# Shaping a nanobody to a cyclophilin-like surface

The site posed a problem of mixed chemistry: aromatic and aliphatic side chains lay beside charged groups and exposed backbone, so a binder had to cover greasy surface without leaving polar atoms unpaired. The target was a cyclophilin TM1367-like domain-containing protein from the TACK group of archaea, and the binder was a 112-residue nanobody.

Target sequence: MKRLRVYTKATGFVEIELLYDRNPKTVNAVLRVLPIESMALRWGDEVYFEVPVYIEKENAQEIVEKGDVAYWDTGHCICIFFGPTPATMRDEIRAAEPVNVFGRVIGDPEVFRRVRSGDKIRLELVRS

Starting nanobody: EVQLVESGGGLVQAGGSLRLSCVASGIVGSLGHMAWYRQPPGNERDWVATIFRGHGIYADSVKGRFTVSRDNAKNTLYLQMNSLEPEDTATYYCWDERGEIWGQGTLVTVSS

Structure prediction before any mutation:
């Protein structure tokens, strides 16, 4: 089973498991462009970054779970959710628009609280 | 140094309209993203709208009534507010996401 890892200076390496069953086209599109180097942006308890992926909504959803990693087609961004966002109404985690969830953080997603807008971020395939 | 200055607030009757402006001054080579937040009296700041690459993204409470836009030549973010309701009463703040910078705010009061 393939894994990704994301790196920032604030978090170190954090591994991501791929969720092939939910959004397989999105998984494949992300894999084709790795490694990705970008700049992180914070939006509440979400870190997101622009990626060279240009696909549409697949099995998109607005309500996500802690640790979900998703693709946002409007902005061509990968999003990592670790808690409430500015769009959140109650005890949910809500994306600003429906997103293609394609991965899940392995370990404690709260480490992404250390990331600030402007931080360099890298996404790559884990090699054994 | 980047500075954000909001204007256009005031008193308006329910059902009315206002257009808010947020002028960014200083050195702006921004690829960043800008947003509007509001703070109702006695409450915390709430997200209202974000502009990202020219696309407007809105909180559910304002969808269909508010429109965010940007004039890059003037480094100005706008919020067009239509069909105003008393619950839209708040101090409205401009936010530059990349710089994590707030403006000073502009007060909007919507009377019933």
């Amino acid at each position: 089973m393939k894994r990704l890892r994301v790196y920032t200076k604030a978090t170190g390496f954090v591994e991501i498991e791929l969720l092939y069953d939910r959004n397989p086209k999105t998984v494949n599109a992300v894999l084709r462009v790795l490694p990705i180097e970008s700049m992180a942006l914070r939006w509440g308890d979400e870190v997101y970054f622009e990626v060279p992926v240009y696909i549409e909504k697949e099995n998109a959803q607005e309500i996500v779970e802690k640790g979900d990693v998703a693709y946002w087609d409007t902005g061509h961004c990968i999003c990592i959710f670790f808690g409430p966002t500015p769009a959140t109404m109650r005890d949910e985690i809500r994306a600003a628009e429906p997103v293609n969830v394609f991965g899940r953080v392995i370990g404690d997603p709260e480490v992404f609280r250390r990331v600030r807008s402007g931080d360099k971020i890298r996404l790559e395939l884990v090699r054994s | 140094e980047v500075q954000l200055v909001e204007s256009g607030g005031g008193l308006v009757q329910a059902g009315g309209s206002l257009r808010l402006s947020c002028v960014a001054s200083g050195i702006v080579g921004s690829l960043g993203h800008m947003a509007w937040y509001r703070q109702p009296p006695g409450n915390e700041r709430d997200w209202v709208a974000t502009i990202f690459r020219g696309h407007g993204i809105y909180a559910d409470s304002v969808k269909g009534r508010f429109t965010v836009s940007r004039d890059n030549a003037k480094n100005t973010l706008y919020l067009q507010m239509n069909s105003l309701e008393p619950e839209d009463t708040a101090t409205y703040y401009c936010w530059d996401e990349r710089g994590e910078i707030w403006g000073q705010g502009t007060l909007v009061t919507v009377s019933s």

All structures and changes in binding came from computational modelling of the interface, and none was measured. Residues are numbered sequentially along each chain, without an antibody numbering scheme. Every mutation was in the nanobody, and each design was built on and compared with the best so far, called the reference.

At the outset, the nanobody's CDR2 lay across the target's Tyr48, Glu50 and Trp72, with CDR1 and CDR3 contributing alongside. Its framework Trp47 rested on the target's Trp43, Pro86 and Ala87.

## Histidine 33 to valine

His33, in CDR1, packed against the target's Leu41. Carrying valine there, the binder was predicted to interact more weakly than the reference. No reliable pose emerged, so I could only infer that a short, branched side chain replaced the flat imidazole poorly.

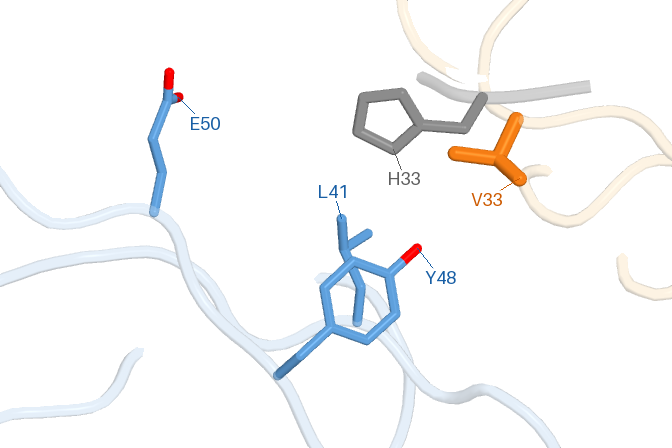
Histidine 33 to valine near the target's Leu41, Tyr48 and Glu50, with the old side chain gray, the new one orange and target residues blue. These views use one predicted model apiece and draw its polar contacts as dashes; the text follows the consensus of the predictions, so the two can differ.

## Arginine 98 to glutamate

Arg98, in CDR3, only grazed the target's Ser117. For predicted binding, changing it to glutamate was about neutral. Glu98 packed on the target's Leu41, while the neighbouring Glu97 lost its packing on the target's Tyr48. Since reversing the charge did so little, charge probably mattered little here.

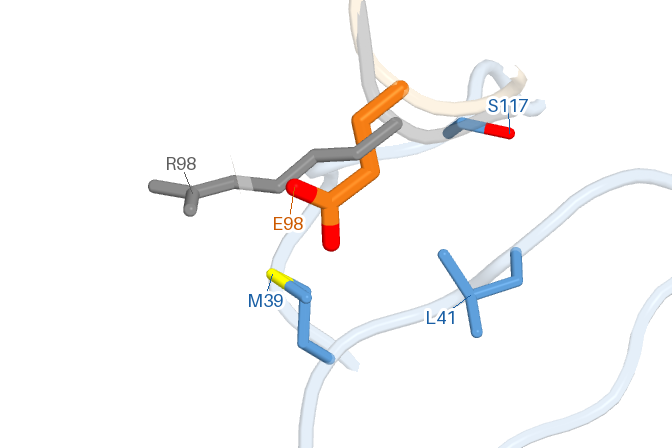
Arginine 98 to glutamate, with the target's Met39, Leu41 and Ser117.

## Glycine 29 to alanine, arginine 53 to lysine and isoleucine 57 to valine

Gly29, in CDR1, had no steady target contact. In CDR2, Arg53 formed a salt bridge with the target's Glu50 and a hydrogen bond to its Gly75 backbone, while Ile57 lay on the target's Trp72, Ala96 and Glu97. When all three mutations were introduced, predicted binding held roughly steady.

Ala29 made no lasting contact, Lys53 kept only the salt bridge, and Val57 touched only the target's Glu97. The lost contacts seemed dispensable, although the mutations could have offset one another.

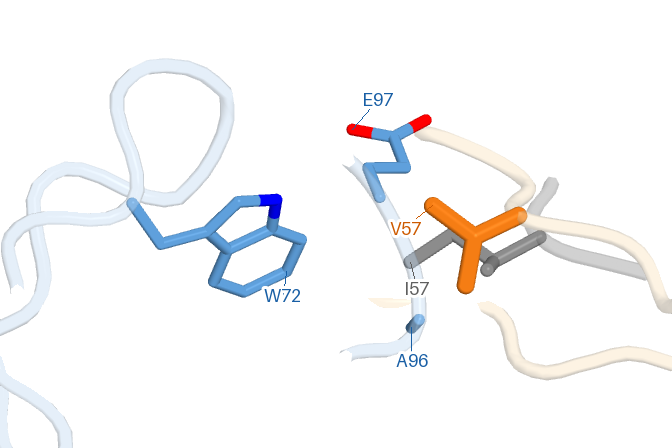
Isoleucine 57 to valine, with the target's Trp72, Ala96 and Glu97.

## Glutamate 100 to glutamine

Glu100, in CDR3, brushed the target's Arg116 and Ser117. With glutamine in its place, the modelled interaction was weaker than that of the reference.

Gln100 held no steady contact, and the binder's Glu97 left the target's Tyr48 to hydrogen-bond with Ser117. The binder's Phe52 also gained packing on Leu41, and its His55 a hydrogen bond to the Thr74 backbone. Because glutamine is nearly glutamate's shape, I suspected the loss of negative charge near Arg116.

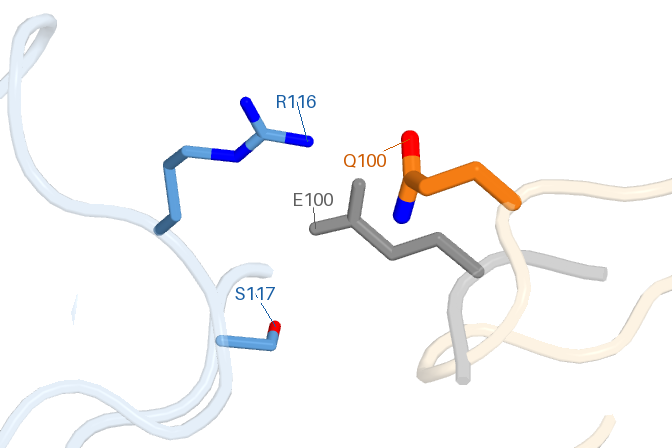
Glutamate 100 to glutamine, with the target's Arg116 and Ser117.

## Phenylalanine 52 to tyrosine, arginine 53 to isoleucine and glutamate 100 to aspartate

Phe52, in CDR2, sat against the target's Tyr48, Trp72, Gly75 and Cys77. Arg53 paired with the target's Glu50, and Glu100 lay at the fringe near its Arg116. Together, the mutations were predicted to be severely detrimental.

The complex could not be placed with confidence. Isoleucine cannot form the salt bridge and aspartate has less reach than glutamate, but no single mutation could be blamed.

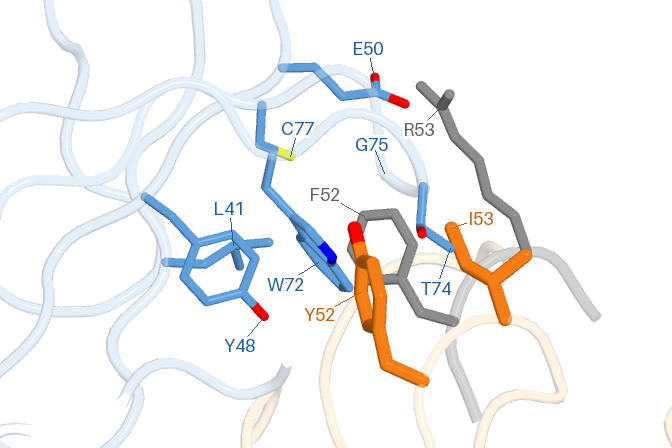
Phenylalanine 52 to tyrosine and arginine 53 to isoleucine, with target residues including Tyr48, Glu50 and Trp72.

## Glutamate 100 to threonine

This design changed only Glu100, with its light touch on the target's Arg116 and Ser117. When threonine was introduced, computed binding declined. The pose was too uncertain to read, but threonine, like glutamine, removed the charge, again suggesting that an acid suited this position.

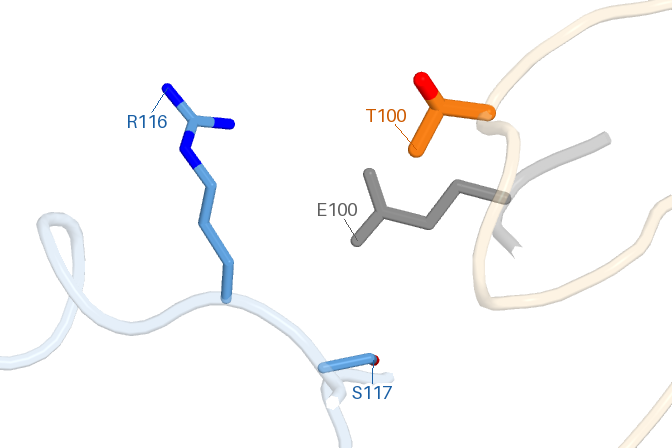
Glutamate 100 to threonine, with the target's Arg116 and Ser117.

## Phenylalanine 52 to tyrosine, arginine 53 to lysine and arginine 98 to glutamine

These mutations altered the ring against the target's Tyr48 and Trp72, the partner of its Glu50, and the arginine skimming its Ser117. Carrying all three, the binder was predicted to roughly match the reference.

Tyr52 retained phenylalanine's contacts, Lys53 kept the salt bridge, and Gln98 packed on Ser117. Tyrosine could evidently be accommodated, which shifted suspicion for the earlier large loss toward Ile53 or Asp100. The starting nanobody remained the reference.

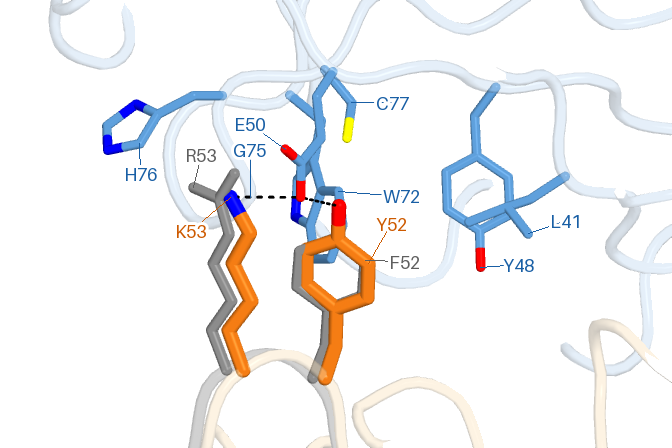
Phenylalanine 52 to tyrosine and arginine 53 to lysine, with target residues including Tyr48, Glu50 and Trp72.

## Valine 28 to glycine, arginine 53 to lysine and glutamate 97 to asparagine

Val28, in CDR1, had no steady contact, and Arg53 held the target's Glu50 and Gly75 backbone. The binder's Glu97, in CDR3, packed on and hydrogen-bonded to the target's Tyr48. In terms of predicted binding, the combination was beneficial, and all three mutations were carried forward.

Gly28 stayed clear of the target, and Lys53 preserved the salt bridge. Asn97 kept a hydrogen bond to Tyr48, packed on Leu41, and added hydrogen bonds to the target's Arg42 backbone and Ser117, the latter through both side chain and backbone. An amide can donate as well as accept hydrogen bonds, making Asn97 a plausible source of the gain, although this design did not isolate it.

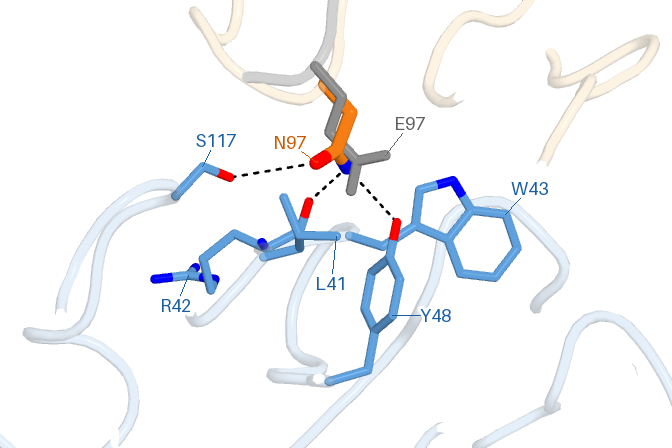
Glutamate 97 to asparagine, with the target's Leu41, Arg42, Trp43, Tyr48 and Ser117.

## Phenylalanine 52 to leucine

Phe52 still occupied the patch formed by the target's Tyr48, Trp72, Gly75 and Cys77. When leucine was introduced into the new reference, predicted binding fell sharply. No dependable pose remained. With tyrosine tolerated earlier, the patch appeared to need a broad aromatic face beyond simple hydrophobicity.

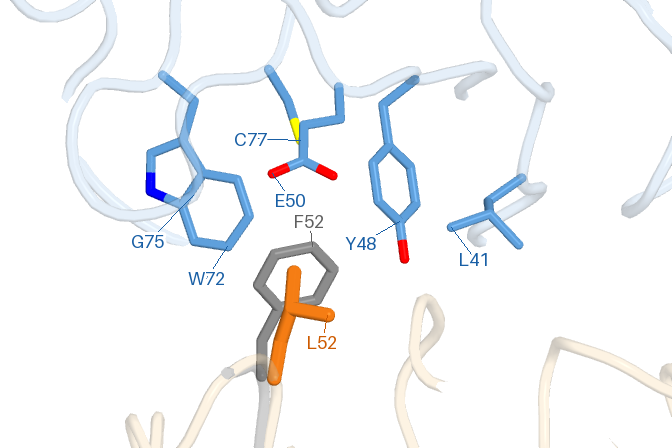
Phenylalanine 52 to leucine, with target residues including Tyr48, Trp72, Gly75 and Cys77.

## Arginine 98 to leucine

Arg98 now made only glancing contact with the target's Leu41 and Ser117. Carrying leucine instead, the binder formed a stronger modelled interaction, and this design became the reference.

Leu98 packed on the target's Met39, although the binder's Glu100 lost a hydrogen bond to Ser117. Arginine, glutamate and glutamine had seemed interchangeable here, perhaps because none offered a nonpolar tip to the methionine.

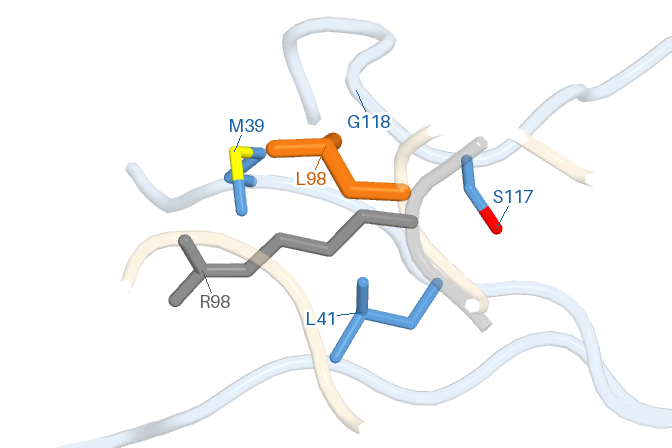
Arginine 98 to leucine, with the target's Met39, Leu41, Ser117 and Gly118.

## Asparagine 97 to leucine

Asn97 packed on the target's Leu41 and hydrogen-bonded to its Arg42 backbone and Ser117. For predicted binding, leucine was detrimental. Leu97 kept only the main-chain hydrogen bond to Ser117, while the binder's Phe52 picked up packing on Leu41. Leucine is close to asparagine in size, so the missing polar group was the likely cause.

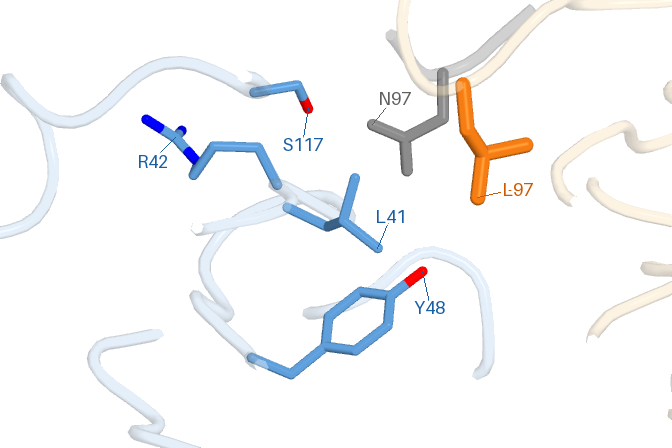
Asparagine 97 to leucine, with the target's Leu41, Arg42, Tyr48 and Ser117.

## Asparagine 97 to aspartate

Here the amide that linked the target's Arg42 backbone and Ser117 became a carboxylate. With this mutation, computed binding declined steeply.

Asp97 hydrogen-bonded to the target's Tyr48 and kept the main-chain bond to Ser117, but lost both of the amide's bonds and the Leu41 packing. A new salt bridge from the binder's Glu100 to the target's Arg116 did not compensate. Aspartate probably lacked the needed donor and held a charge in an awkward place, one the original, longer glutamate may have partly avoided.

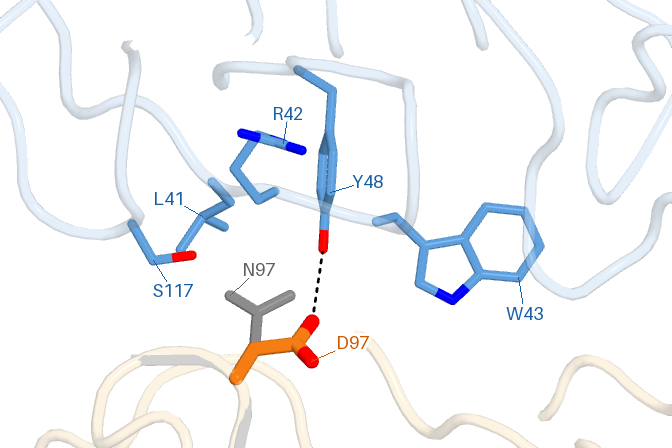
Asparagine 97 to aspartate, with the target's Leu41, Arg42, Trp43, Tyr48 and Ser117.

## Leucine 98 to threonine

Leu98 rested on the target's Met39. Carrying threonine, the binder was predicted to interact far more weakly than the reference. Thr98 lost Met39 and only skimmed the target's Leu41 and Ser117. It was probably too short and polar for this patch, and branching next to the backbone may also have strained the loop.

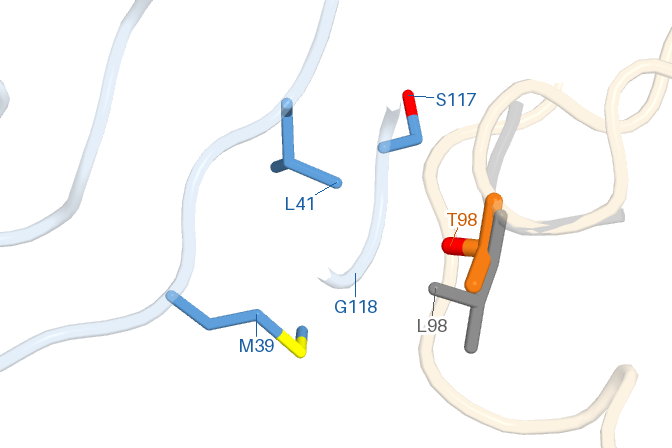
Leucine 98 to threonine, with the target's Met39, Leu41, Ser117 and Gly118.

## Glycine 32 to aspartate

Gly32, in CDR1, had no steady contact with the target. Changing it to aspartate was predicted to be beneficial, and the mutation joined the reference.

Asp32 made no lasting contact either. Elsewhere, the binder's Leu98 added packing on Leu41, and its Glu100 exchanged packing on Ser117 for a salt bridge with Arg116. Replacing a flexible glycine may have settled the loops, but the contacts did not establish a mechanism.

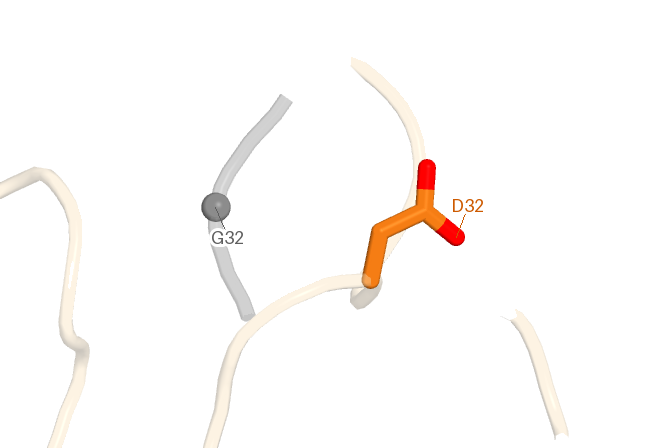
Glycine 32 to aspartate, with the old binder laid onto the new pose and no target residue near enough to draw.

## Glycine 56 to isoleucine

Gly56, in CDR2, likewise lacked a steady contact. When isoleucine was introduced, modelled binding stayed about level, and the reference was kept.

Ile56 found no partner. The binder's Thr50 and His55 gained hydrogen bonds to the target's Trp43 and Thr74 backbone, respectively, and its Ile57 gained packing on Ala96, while Phe52 lost contact with the target's Glu50. These shifts apparently brought no net benefit.

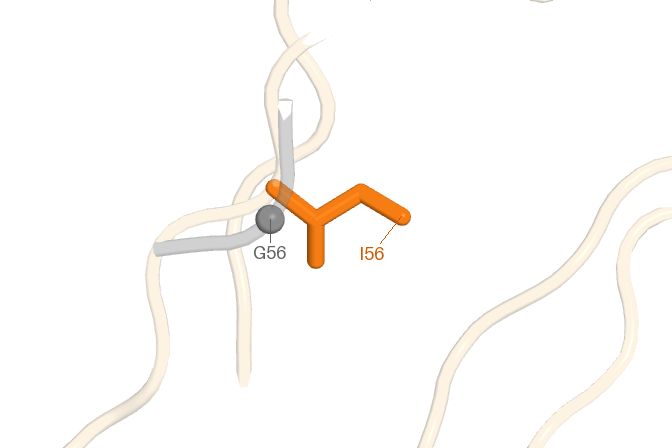
Glycine 56 to isoleucine, with no target residue near enough to draw.

## Histidine 33 to leucine, histidine 55 to leucine and asparagine 97 to tryptophan

His33 packed on the target's Leu41, His55 in CDR2 on its Thr74, and Asn97 bonded to its Arg42 backbone and Ser117. Carrying all three mutations, the binder had a much weaker predicted interaction than the reference.

No trustworthy pose was found. Tryptophan may have crowded the space asparagine fitted, and other replacements at 33 and 97 had already been costly, but the effects could not be separated.

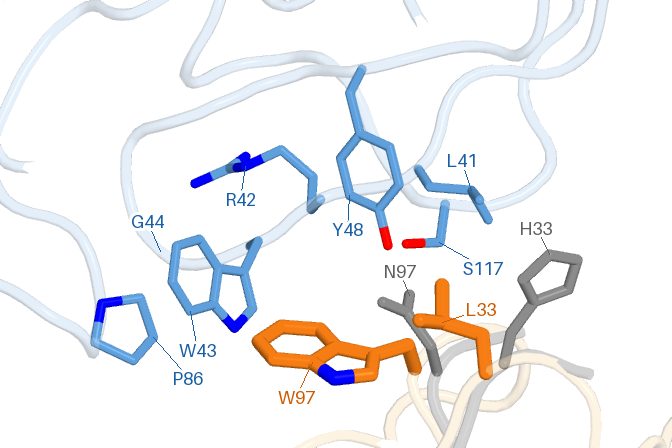
Asparagine 97 to tryptophan and histidine 33 to leucine, with target residues including Leu41, Arg42, Tyr48 and Ser117.

## The best design overall

The best design carried valine 28 to glycine, glycine 32 to aspartate, arginine 53 to lysine, glutamate 97 to asparagine and arginine 98 to leucine. It was predicted to bind far better than the starting nanobody, with a confidently modelled interface.

Final nanobody: EVQLVESGGGLVQAGGSLRLSCVASGIGGSLDHMAWYRQPPGNERDWVATIFKGHGIYADSVKGRFTVSRDNAKNTLYLQMNSLEPEDTATYYCWDNLGEIWGQGTLVTVSS

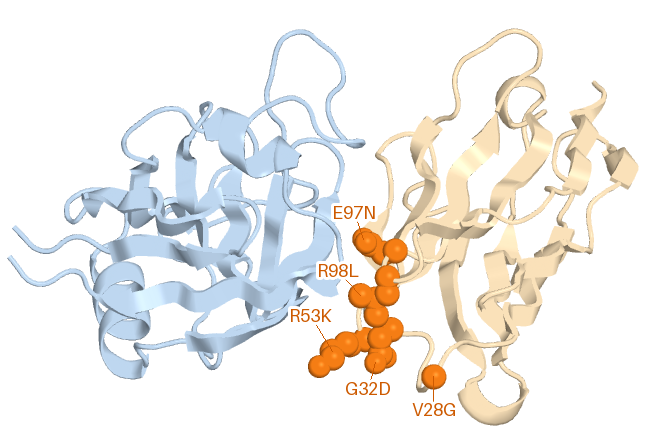
The whole final complex, with the target pale blue, the binder pale orange and the side chains that differ from the start as orange spheres.

## What this target wants from a binder

In CDR2, the predictions favored an aromatic ring at 52 against the target's Tyr48 and Trp72, and lysine or arginine at 53 opposite its Glu50. In CDR3, they favored asparagine at 97 for the target's Arg42 backbone and Ser117, leucine at 98 over its Met39 and Leu41, and glutamate at 100 near its Arg116. In CDR1, they favored keeping His33 on the target's Leu41 and placing aspartate at 32, apparently for an indirect effect. The binder's Trp47, His55 and Ile57 completed the interface, though none was tested alone.

The predictions argued against valine at 33, leucine at 52, leucine or aspartate at 97, threonine at 98, and an uncharged residue at 100. Added hydrophobic bulk was favored where it met a nonpolar partner, while the polar parts of the site called for well-placed hydrogen bonds and matching charge.